Target, phosphoenolpyruvate guanylyltransferase from Chloroflexota: MKPWLIVPAKPLQEAKSRLAGILSTSQRAALSAHLLERTLRIAATSARFHRSLVVSRDPAALALAVRYGALPLLETGFDLNAALEQACRHASALGAAAALILPADLPRLRTTDLHALVAAFDENRRVAIAPSSDGGTNALLLPLPAPFRLAFGPNSFDVHCRQMTEAGCVPQPVCTATLRFDLDTPHDWQELAMAAPISVADL

Starting nanobody, numbered sequentially along the chain: QVQLVESGGGLVQAEGSLRLSCLVSGDIPSIYNMGWYRQAPGKQREFVARIWANGVIRYADSVRGRFTISKDNSKKTLYLQMGSLQPEDTAVYYCRLSSGDDYWGQGTQVTVSS

Here is the predicted structure of the unmutated complex.
Amino acid sequence: MKPWLIVPAKPLQEAKSRLAGILSTSQRAALSAHLLERTLRIAATSARFHRSLVVSRDPAALALAVRYGALPLLETGFDLNAALEQACRHASALGAAAALILPADLPRLRTTDLHALVAAFDENRRVAIAPSSDGGTNALLLPLPAPFRLAFGPNSFDVHCRQMTEAGCVPQPVCTATLRFDLDTPHDWQELAMAAPISVADL
Amino acid sequence: QVQLVESGGGLVQAEGSLRLSCLVSGDIPSIYNMGWYRQAPGKQREFVARIWANGVIRYADSVRGRFTISKDNSKKTLYLQMGSLQPEDTAVYYCRLSSGDDYWGQGTQVTVSS
Repeated sequence: MKPWLIVPAKPLQEAKSRLAGILSTSQRAALSAHLLERTLRIAATSARFHRSLVVSRDPAALALAVRYGALPLLETGFDLNAALEQACRHASALGAAAALILPADLPRLRTTDLHALVAAFDENRRVAIAPSSDGGTNALLLPLPAPFRLAFGPNSFDVHCRQMTEAGCVPQPVCTATLRFDLDTPHDWQELAMAAPISVADL
Repeated sequence: QVQLVESGGGLVQAEGSLRLSCLVSGDIPSIYNMGWYRQAPGKQREFVARIWANGVIRYADSVRGRFTISKDNSKKTLYLQMGSLQPEDTAVYYCRLSSGDDYWGQGTQVTVSS
């Protein structure tokens, strides 16, 4: 059985706001579109997902999702966790037994990361979870319907692990350098540029 | 240290009903999930239904609408109410409990004649 992929997308014009001191609004929008495309392309190349679903309030992000072969879902809520819970219910109603929640801000994401997440997962017992460097959650592969509340945000790794245990799931951390690195701050941008030169022109 | 004993299997005609029970005993964890699995001759064991510690339920597509999983915590018993049975439902049915470790029952035979 193959899970679904769920990718939340902020409006492109509002994304990566913490990079506003070093990137223009149009550059941040282009970066965000690039990361969404890259995430969907890597997921397709991995051959591990039955379907990809992009949830967003932004018609431009949804149009990109369709171009890259994903199903669009217009969010009806007003925050990330509401959008993700809507997406999980939508996928479950369409027959999905599991979903990988994967925000599109992992610039070093590789197909081997997706394989590691799937290998750590067991729809009957184990939930795969990738921590961010600051104690959040960069990926979450869980059974559907979800047996616990989604709590993406600050310190969410520990919150998710506790909720998993309370539901009778076993948390399985997947800690790769590429899954751990999310692009959010100017420091993250500088670190990315030093390790793998990416110019704004390449966006 | 956890023991699971299934009962309620048997022979039933197509379109019939059966209710399986799984009695849980021993050193039962405070938080756990449970489920039913089945294995037909010559096939791999397959998922039938699961109930998480907080009551969230999932059914396999092949049994949705026909089978109902439930539990009675006071009796320490998991149930599977099987309705509209078909010959394809013929299998050994296994109870599972998971809390970090997996525990399996010995199974109960369900045979659906045409």

The site spans the target's Ala97, Glu123 to Arg125, a proline-rich stretch from Pro143 to Pro147, and a helix end and loop from Thr165 to Val170. The nanobody's CDR2 lies across the prolines and the helix end, with Trp52 between them, while CDR3 faces Arg125. All structures and binding effects here are computed and await experimental testing. Each mutant is compared with the incumbent, the best design so far.

The first mutant combines A53L and D102N. Binder Ala53 packs on target Ala167 and shares a backbone hydrogen bond with it, while Asp102 forms a salt bridge with target Arg125. The predicted verdict is an impaired binder. No reliable pose emerges, perhaps because leucine crowds the helix end or neutral asparagine forfeits the charge pair.

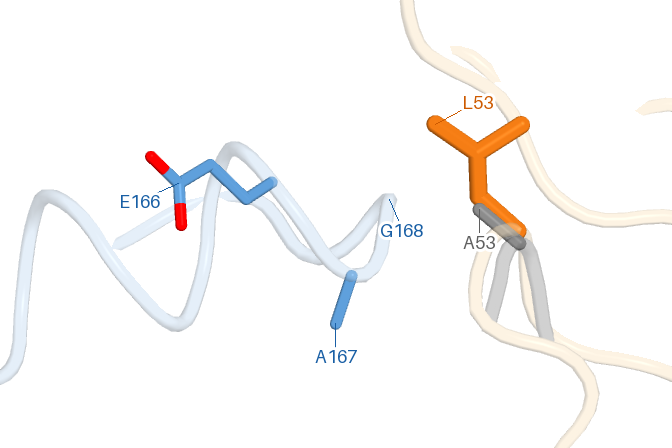
A53L beside target Glu166, Ala167 and Gly168, with the old side chain gray, the new one orange and the target's residues blue. Each close-up shows one of several predicted models, with close polar atoms joined by dashes; the text follows the consensus of the predictions, so the two can differ.

R58N shortens a binder arginine resting on target Ala97 and Pro145, and D102Y replaces the partner of Arg125. Should the binder carry both, its affinity is expected to fall steeply. Its placement becomes uncertain, plausibly through lost reach at 58 or lost charge at 102.

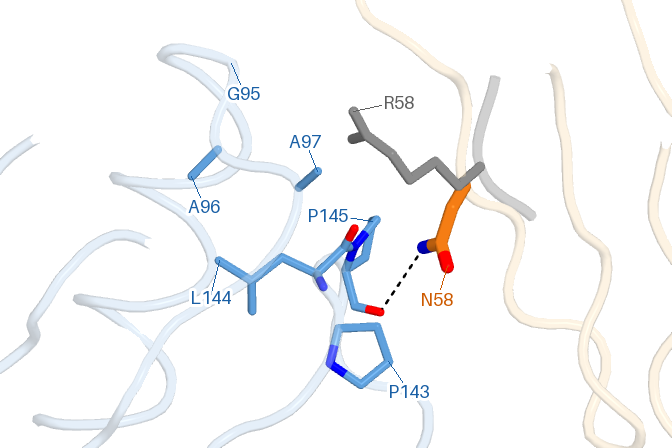
R58N near target Ala97, Pro143 and Pro145.

A53W and V56F put aromatic rings in place of Ala53, against target Ala167, and Val56, against Pro145 and Pro147. Swapped into the incumbent, they severely impair predicted binding. The complex is poorly defined, suggesting too little room for one or both rings.

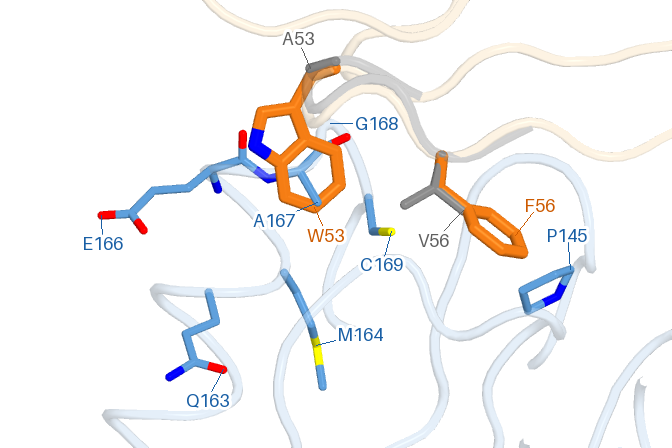
A53W and V56F, laid onto the earlier pose, near target Pro145 and Ala167.

I57F and R58F alter neighbors beside target Pro145, which Ile57 grazes and Arg58 packs against. Modelled binding is greatly reduced. With no dependable pose, the swaps' effects cannot be separated.

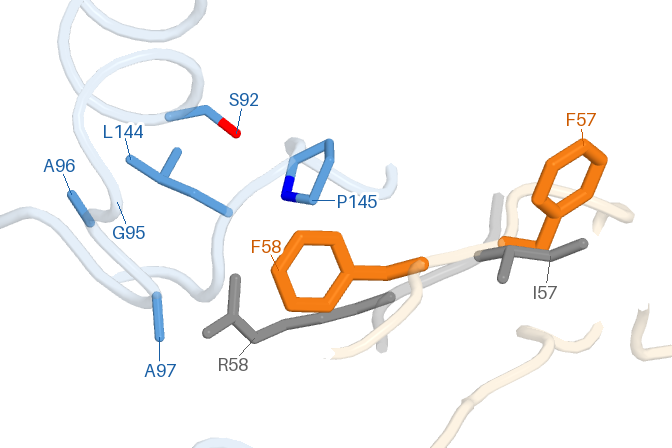
R58F and I57F near target Ala97 and Pro145.

V56A trims the valine on the target's prolines, and S98A removes a hydroxyl from a residue brushing Arg125. Per the model, the pair sharply lowers affinity. The binder finds no settled position, possibly for want of nonpolar contact at 56.

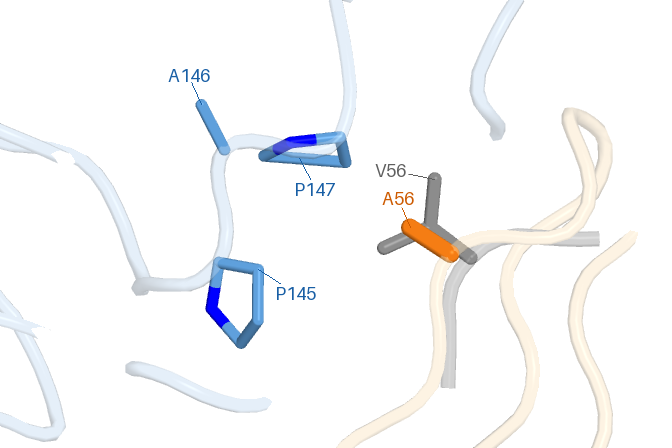
V56A beside target Pro145, Ala146 and Pro147.

The next mutant carries I31K, Y32R and A53N. Ile31 skims target Thr165 to Gly168, Tyr32 has no steady contact, and Ala53 sits on Ala167. The predicted verdict is an improved binder, which becomes the incumbent. Lys31 packs on Glu166 and forms a salt bridge with it, while Arg32 only grazes Ala167 and Gly168. Asn53 keeps alanine's contacts and adds a hydrogen bond to the Glu166 backbone. Helix ends expose carbonyl oxygens, so an amide donor and a nearby positive charge may both help.

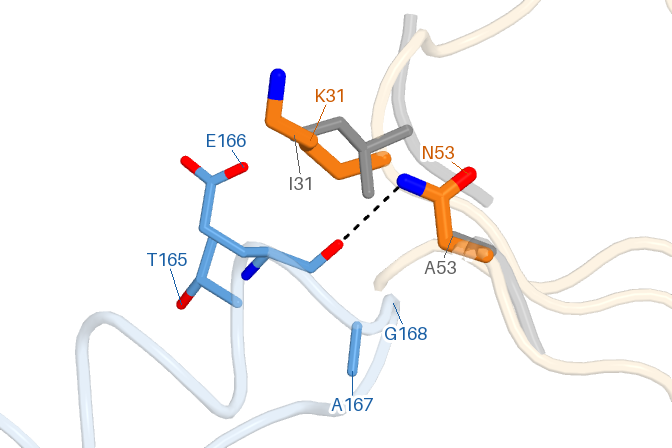
A53N and I31K against target Thr165 to Gly168.

R58S and S98Y follow. Arg58 now packs on target Ala97 and pairs with Glu123, while Ser98 lightly touches Arg125 and Gly168. Should the binder carry these swaps, its computed affinity drops steeply. No credible pose remains. Serine cannot replace the salt bridge, and tyrosine may be too large.

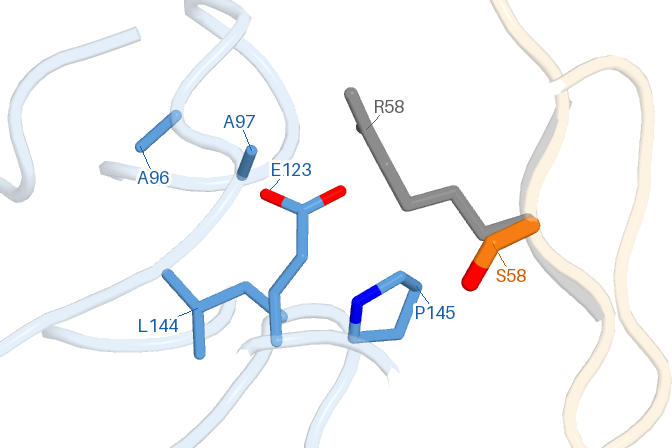
R58S, laid onto the earlier pose, near target Ala97 and Glu123.

K31A, V56G and R58H shorten the binder side chains that meet target Glu166, the prolines and Glu123, respectively. Introduced into the incumbent, they badly impair predicted binding. The docking is unresolved, consistent with stripping charge pairs and packing together.

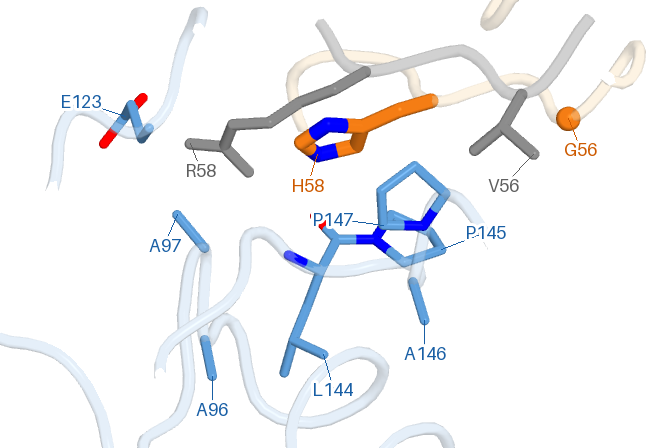
R58H and V56G near target Ala97, Glu123, Pro145 and Pro147.

N53W replaces the asparagine bonded to the target's helix end, and S98Q lengthens the serine near Arg125. Predicted binding is greatly reduced. The pose is again unreliable, as with the earlier Trp53 mutant, which points toward crowding at 53.

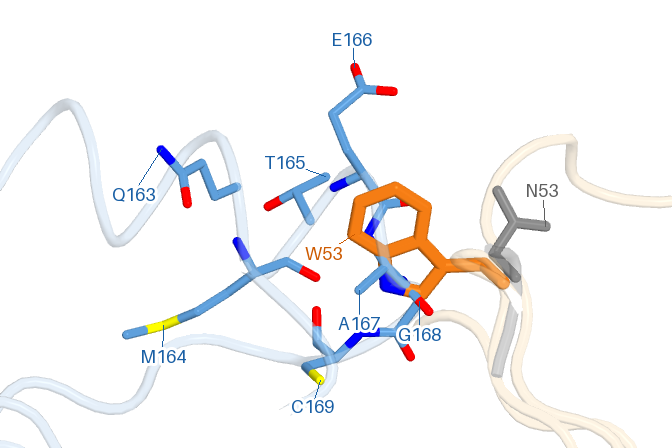
N53W, laid onto the earlier pose, near target Glu166 to Gly168.

V56K puts a charge where valine meets the target's prolines, and G100Y enlarges a glycine that skims Arg125 and Val170. Per the model, affinity falls sharply. No clear complex forms, and lysine is probably a poor match for nonpolar proline rings.

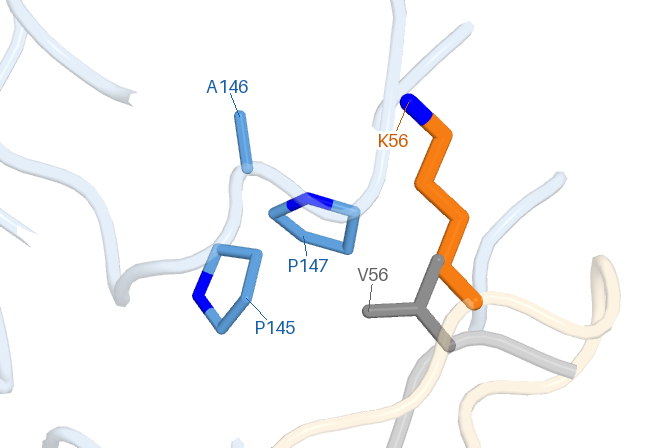
V56K beside target Pro145 and Pro147.

V56A and S98A return on the present incumbent, where Val56 covers target Pro145 and Pro147 and Ser98 brushes Arg125 and Gly168. The predicted verdict is an impaired binder, though this time it holds a pose. Ala56 retains only Pro145, and Ala98 grazes Gly168. Binder Asn54 gains contact with Ala146 and Pro147, but Arg50 loses its packing on Asn124, Trp52 its packing on Gly168, and Asn53 its backbone bond to Ala167. The smaller residue may let CDR2 shift.

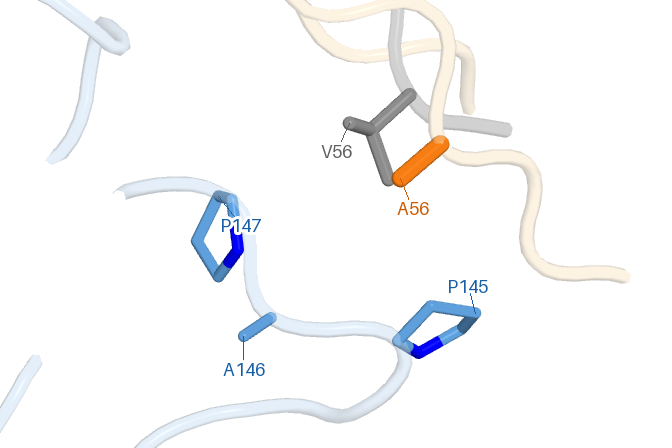
V56A next to target Pro145 to Pro147.

R50K changes an arginine that packs on target Asn124, hydrogen-bonds to it and the Glu123 backbone, and forms a salt bridge with Glu123. I57E adds a charge at the edge of Pro145. Should the binder carry both, its affinity is expected to fall. Lys50 keeps all but the salt bridge, and Glu57 stays peripheral. Elsewhere, binder Trp52, Arg58 and Arg96 lose contacts with Gly168, Ala97 and Asn124, respectively, suggesting a wider loosening.

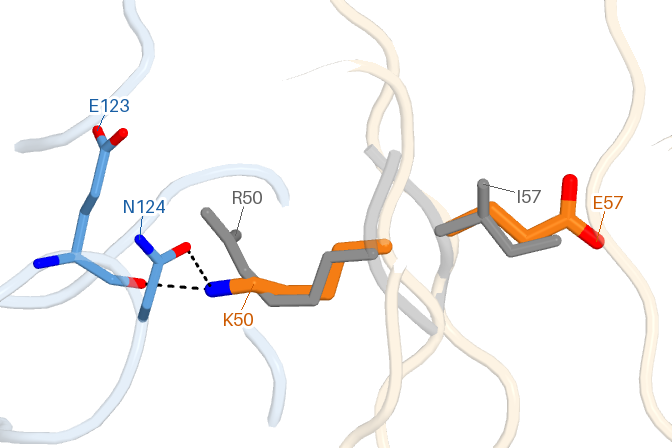
R50K and I57E, with target Glu123 and Asn124.

K31S, R32Y and N53G change the trio facing the target's helix end, where Lys31 and Asn53 engage Glu166 and Arg32 grazes Ala167 and Gly168. Swapped into the incumbent, they impair predicted binding. Ser31 bonds to the Thr165 backbone, Tyr32 remains marginal, and Gly53 keeps only the backbone bond to Ala167. Releasing Glu166 is a likely cost.

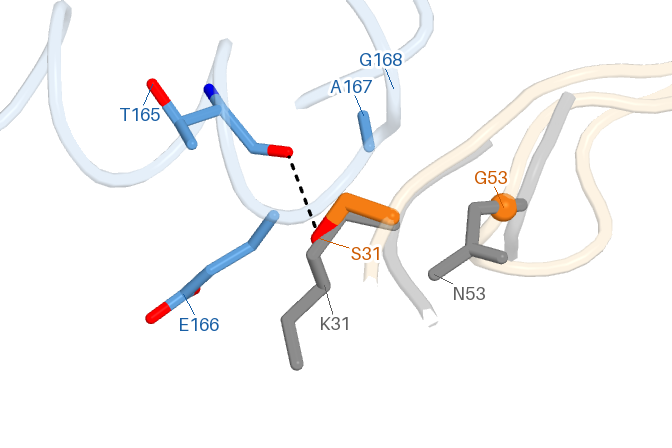
K31S and N53G facing target Thr165 to Gly168.

G100I and D101E lie in CDR3, where Gly100 skims target Arg125 and Val170 and Asp101 has no steady partner. Modelled binding is improved, and this mutant becomes the incumbent. The Ile100 backbone hydrogen-bonds to Arg125 and Glu101 just reaches it, although binder Arg96 loses its bond to the Asn124 backbone. Replacing glycine may steady the loop.

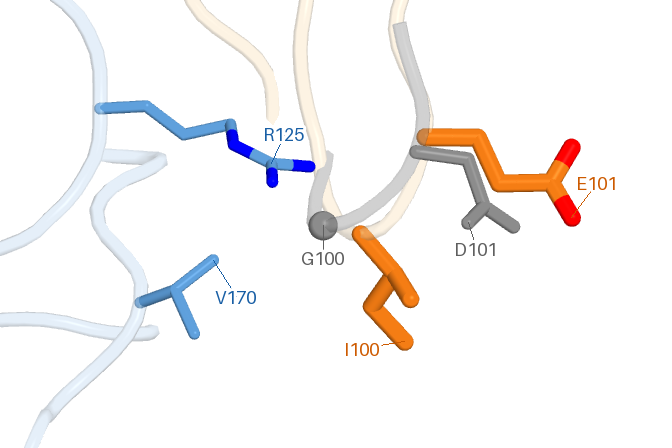
G100I and D101E near target Arg125 and Val170.

R50Y replaces the arginine engaging target Glu123 and Asn124, and N53I the amide bonded to the Glu166 backbone. Per the model, affinity drops sharply. No trustworthy pose results. Isoleucine adds branched bulk at 53 without a side-chain donor, though tyrosine may share the blame.

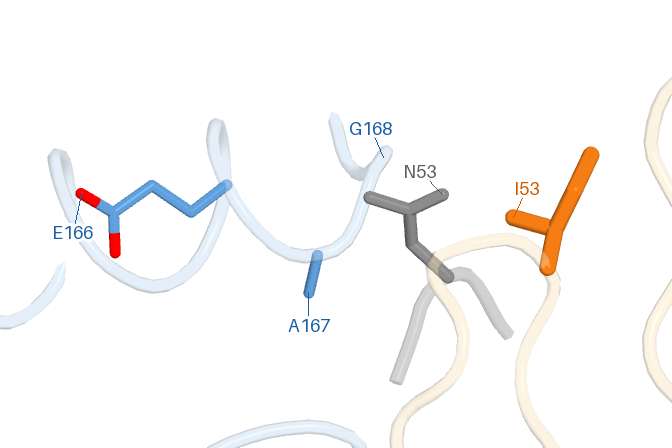
N53I beside target Glu166 to Gly168.

R50L changes the same arginine, while I57T alters the residue grazing target Pro145. The predicted verdict is an improved binder and a new incumbent. Leu50 only packs on Asn124, and Thr57 remains peripheral. Binder Phe47 gains packing on Asn124, Lys31 on Thr165 and Arg58 on Glu123. Arg58 leaves Ala97, Arg96 stops packing on Asn124, and Asn33 loses a bond to the Asn124 backbone. Arg58 still pairs with Glu123, which may make a charge at 50 dispensable.

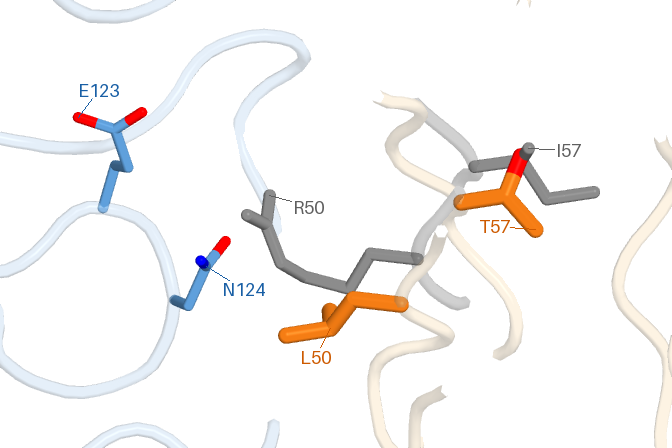
R50L and I57T, with target Glu123 and Asn124.

N54I, R58K and R96F alter the binder residues bonded to the target's Pro147 backbone, to Glu123 and Asn124, and to the Asn124 backbone, respectively. Should the binder carry them, its predicted affinity falls steeply. The pose becomes indeterminate. Isoleucine and phenylalanine side chains cannot hydrogen-bond, and lysine keeps the charge without arginine's broad donor group.

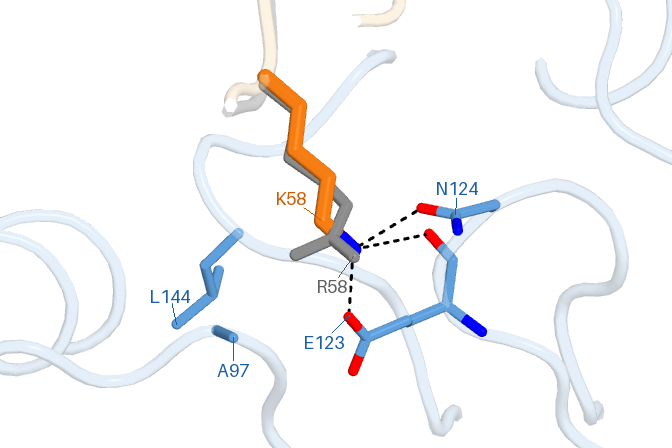
R58K near target Ala97, Glu123 and Asn124.

R32Y and N53G recur, now with Lys31 retained. Arg32 grazes target Ala167 and Gly168, and Asn53 grips the helix end. Swapped into the incumbent, the pair severely impairs computed binding. Tyr32 makes the same light contacts, while Gly53 keeps its backbone bond to Ala167 but loses the packing there and the bond to Glu166. This implicates position 53, although Arg32's charge may also matter.

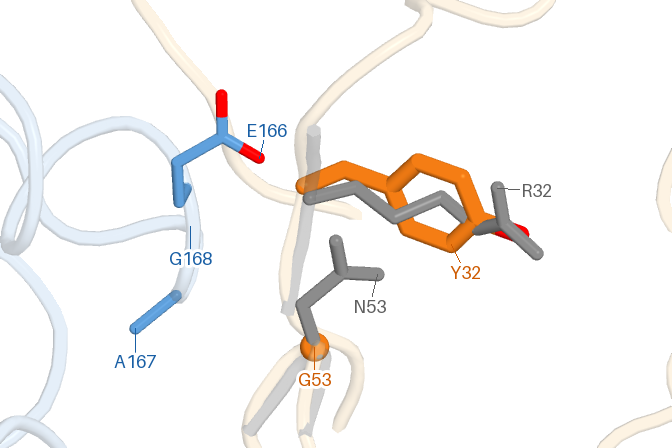
N53G and R32Y beside target Glu166 to Gly168.

The best design carries I31K, Y32R, R50L, A53N, I57T, G100I and D101E. It is predicted to bind far better than the start, with moderate confidence in its interface.

Final sequence: QVQLVESGGGLVQAEGSLRLSCLVSGDIPSKRNMGWYRQAPGKQREFVALIWNNGVTRYADSVRGRFTISKDNSKKTLYLQMGSLQPEDTAVYYCRLSSIEDYWGQGTQVTVSS

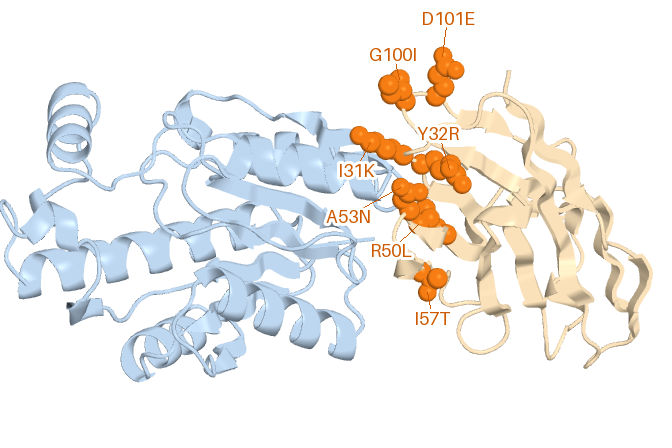
The final complex, with the target pale blue, the binder pale orange and side chains that differ from the start as orange spheres.

Because the swaps always come in groups, preferences at single positions are inferences. At the target's helix end, the predictions favor a positive binder residue at 31 for Glu166 and a compact hydrogen-bond donor at 53, with Asn33 bonding to the Gly168 backbone. Along the prolines they favor keeping aromatic Trp52, a mid-sized nonpolar Val56, and Asn54 for the Pro147 backbone. Around Glu123 and Asn124 they favor arginines at 58 and 96, with nonpolar packing from Phe47 and Leu50. Target Arg125 is best met by acidic Asp102 and backbone bonds from Ser99 and Ile100. They disfavor bulky hydrophobic residues or glycine at 53, shrinking, enlarging or charging Val56, replacing Arg58, and neutralizing Asp102.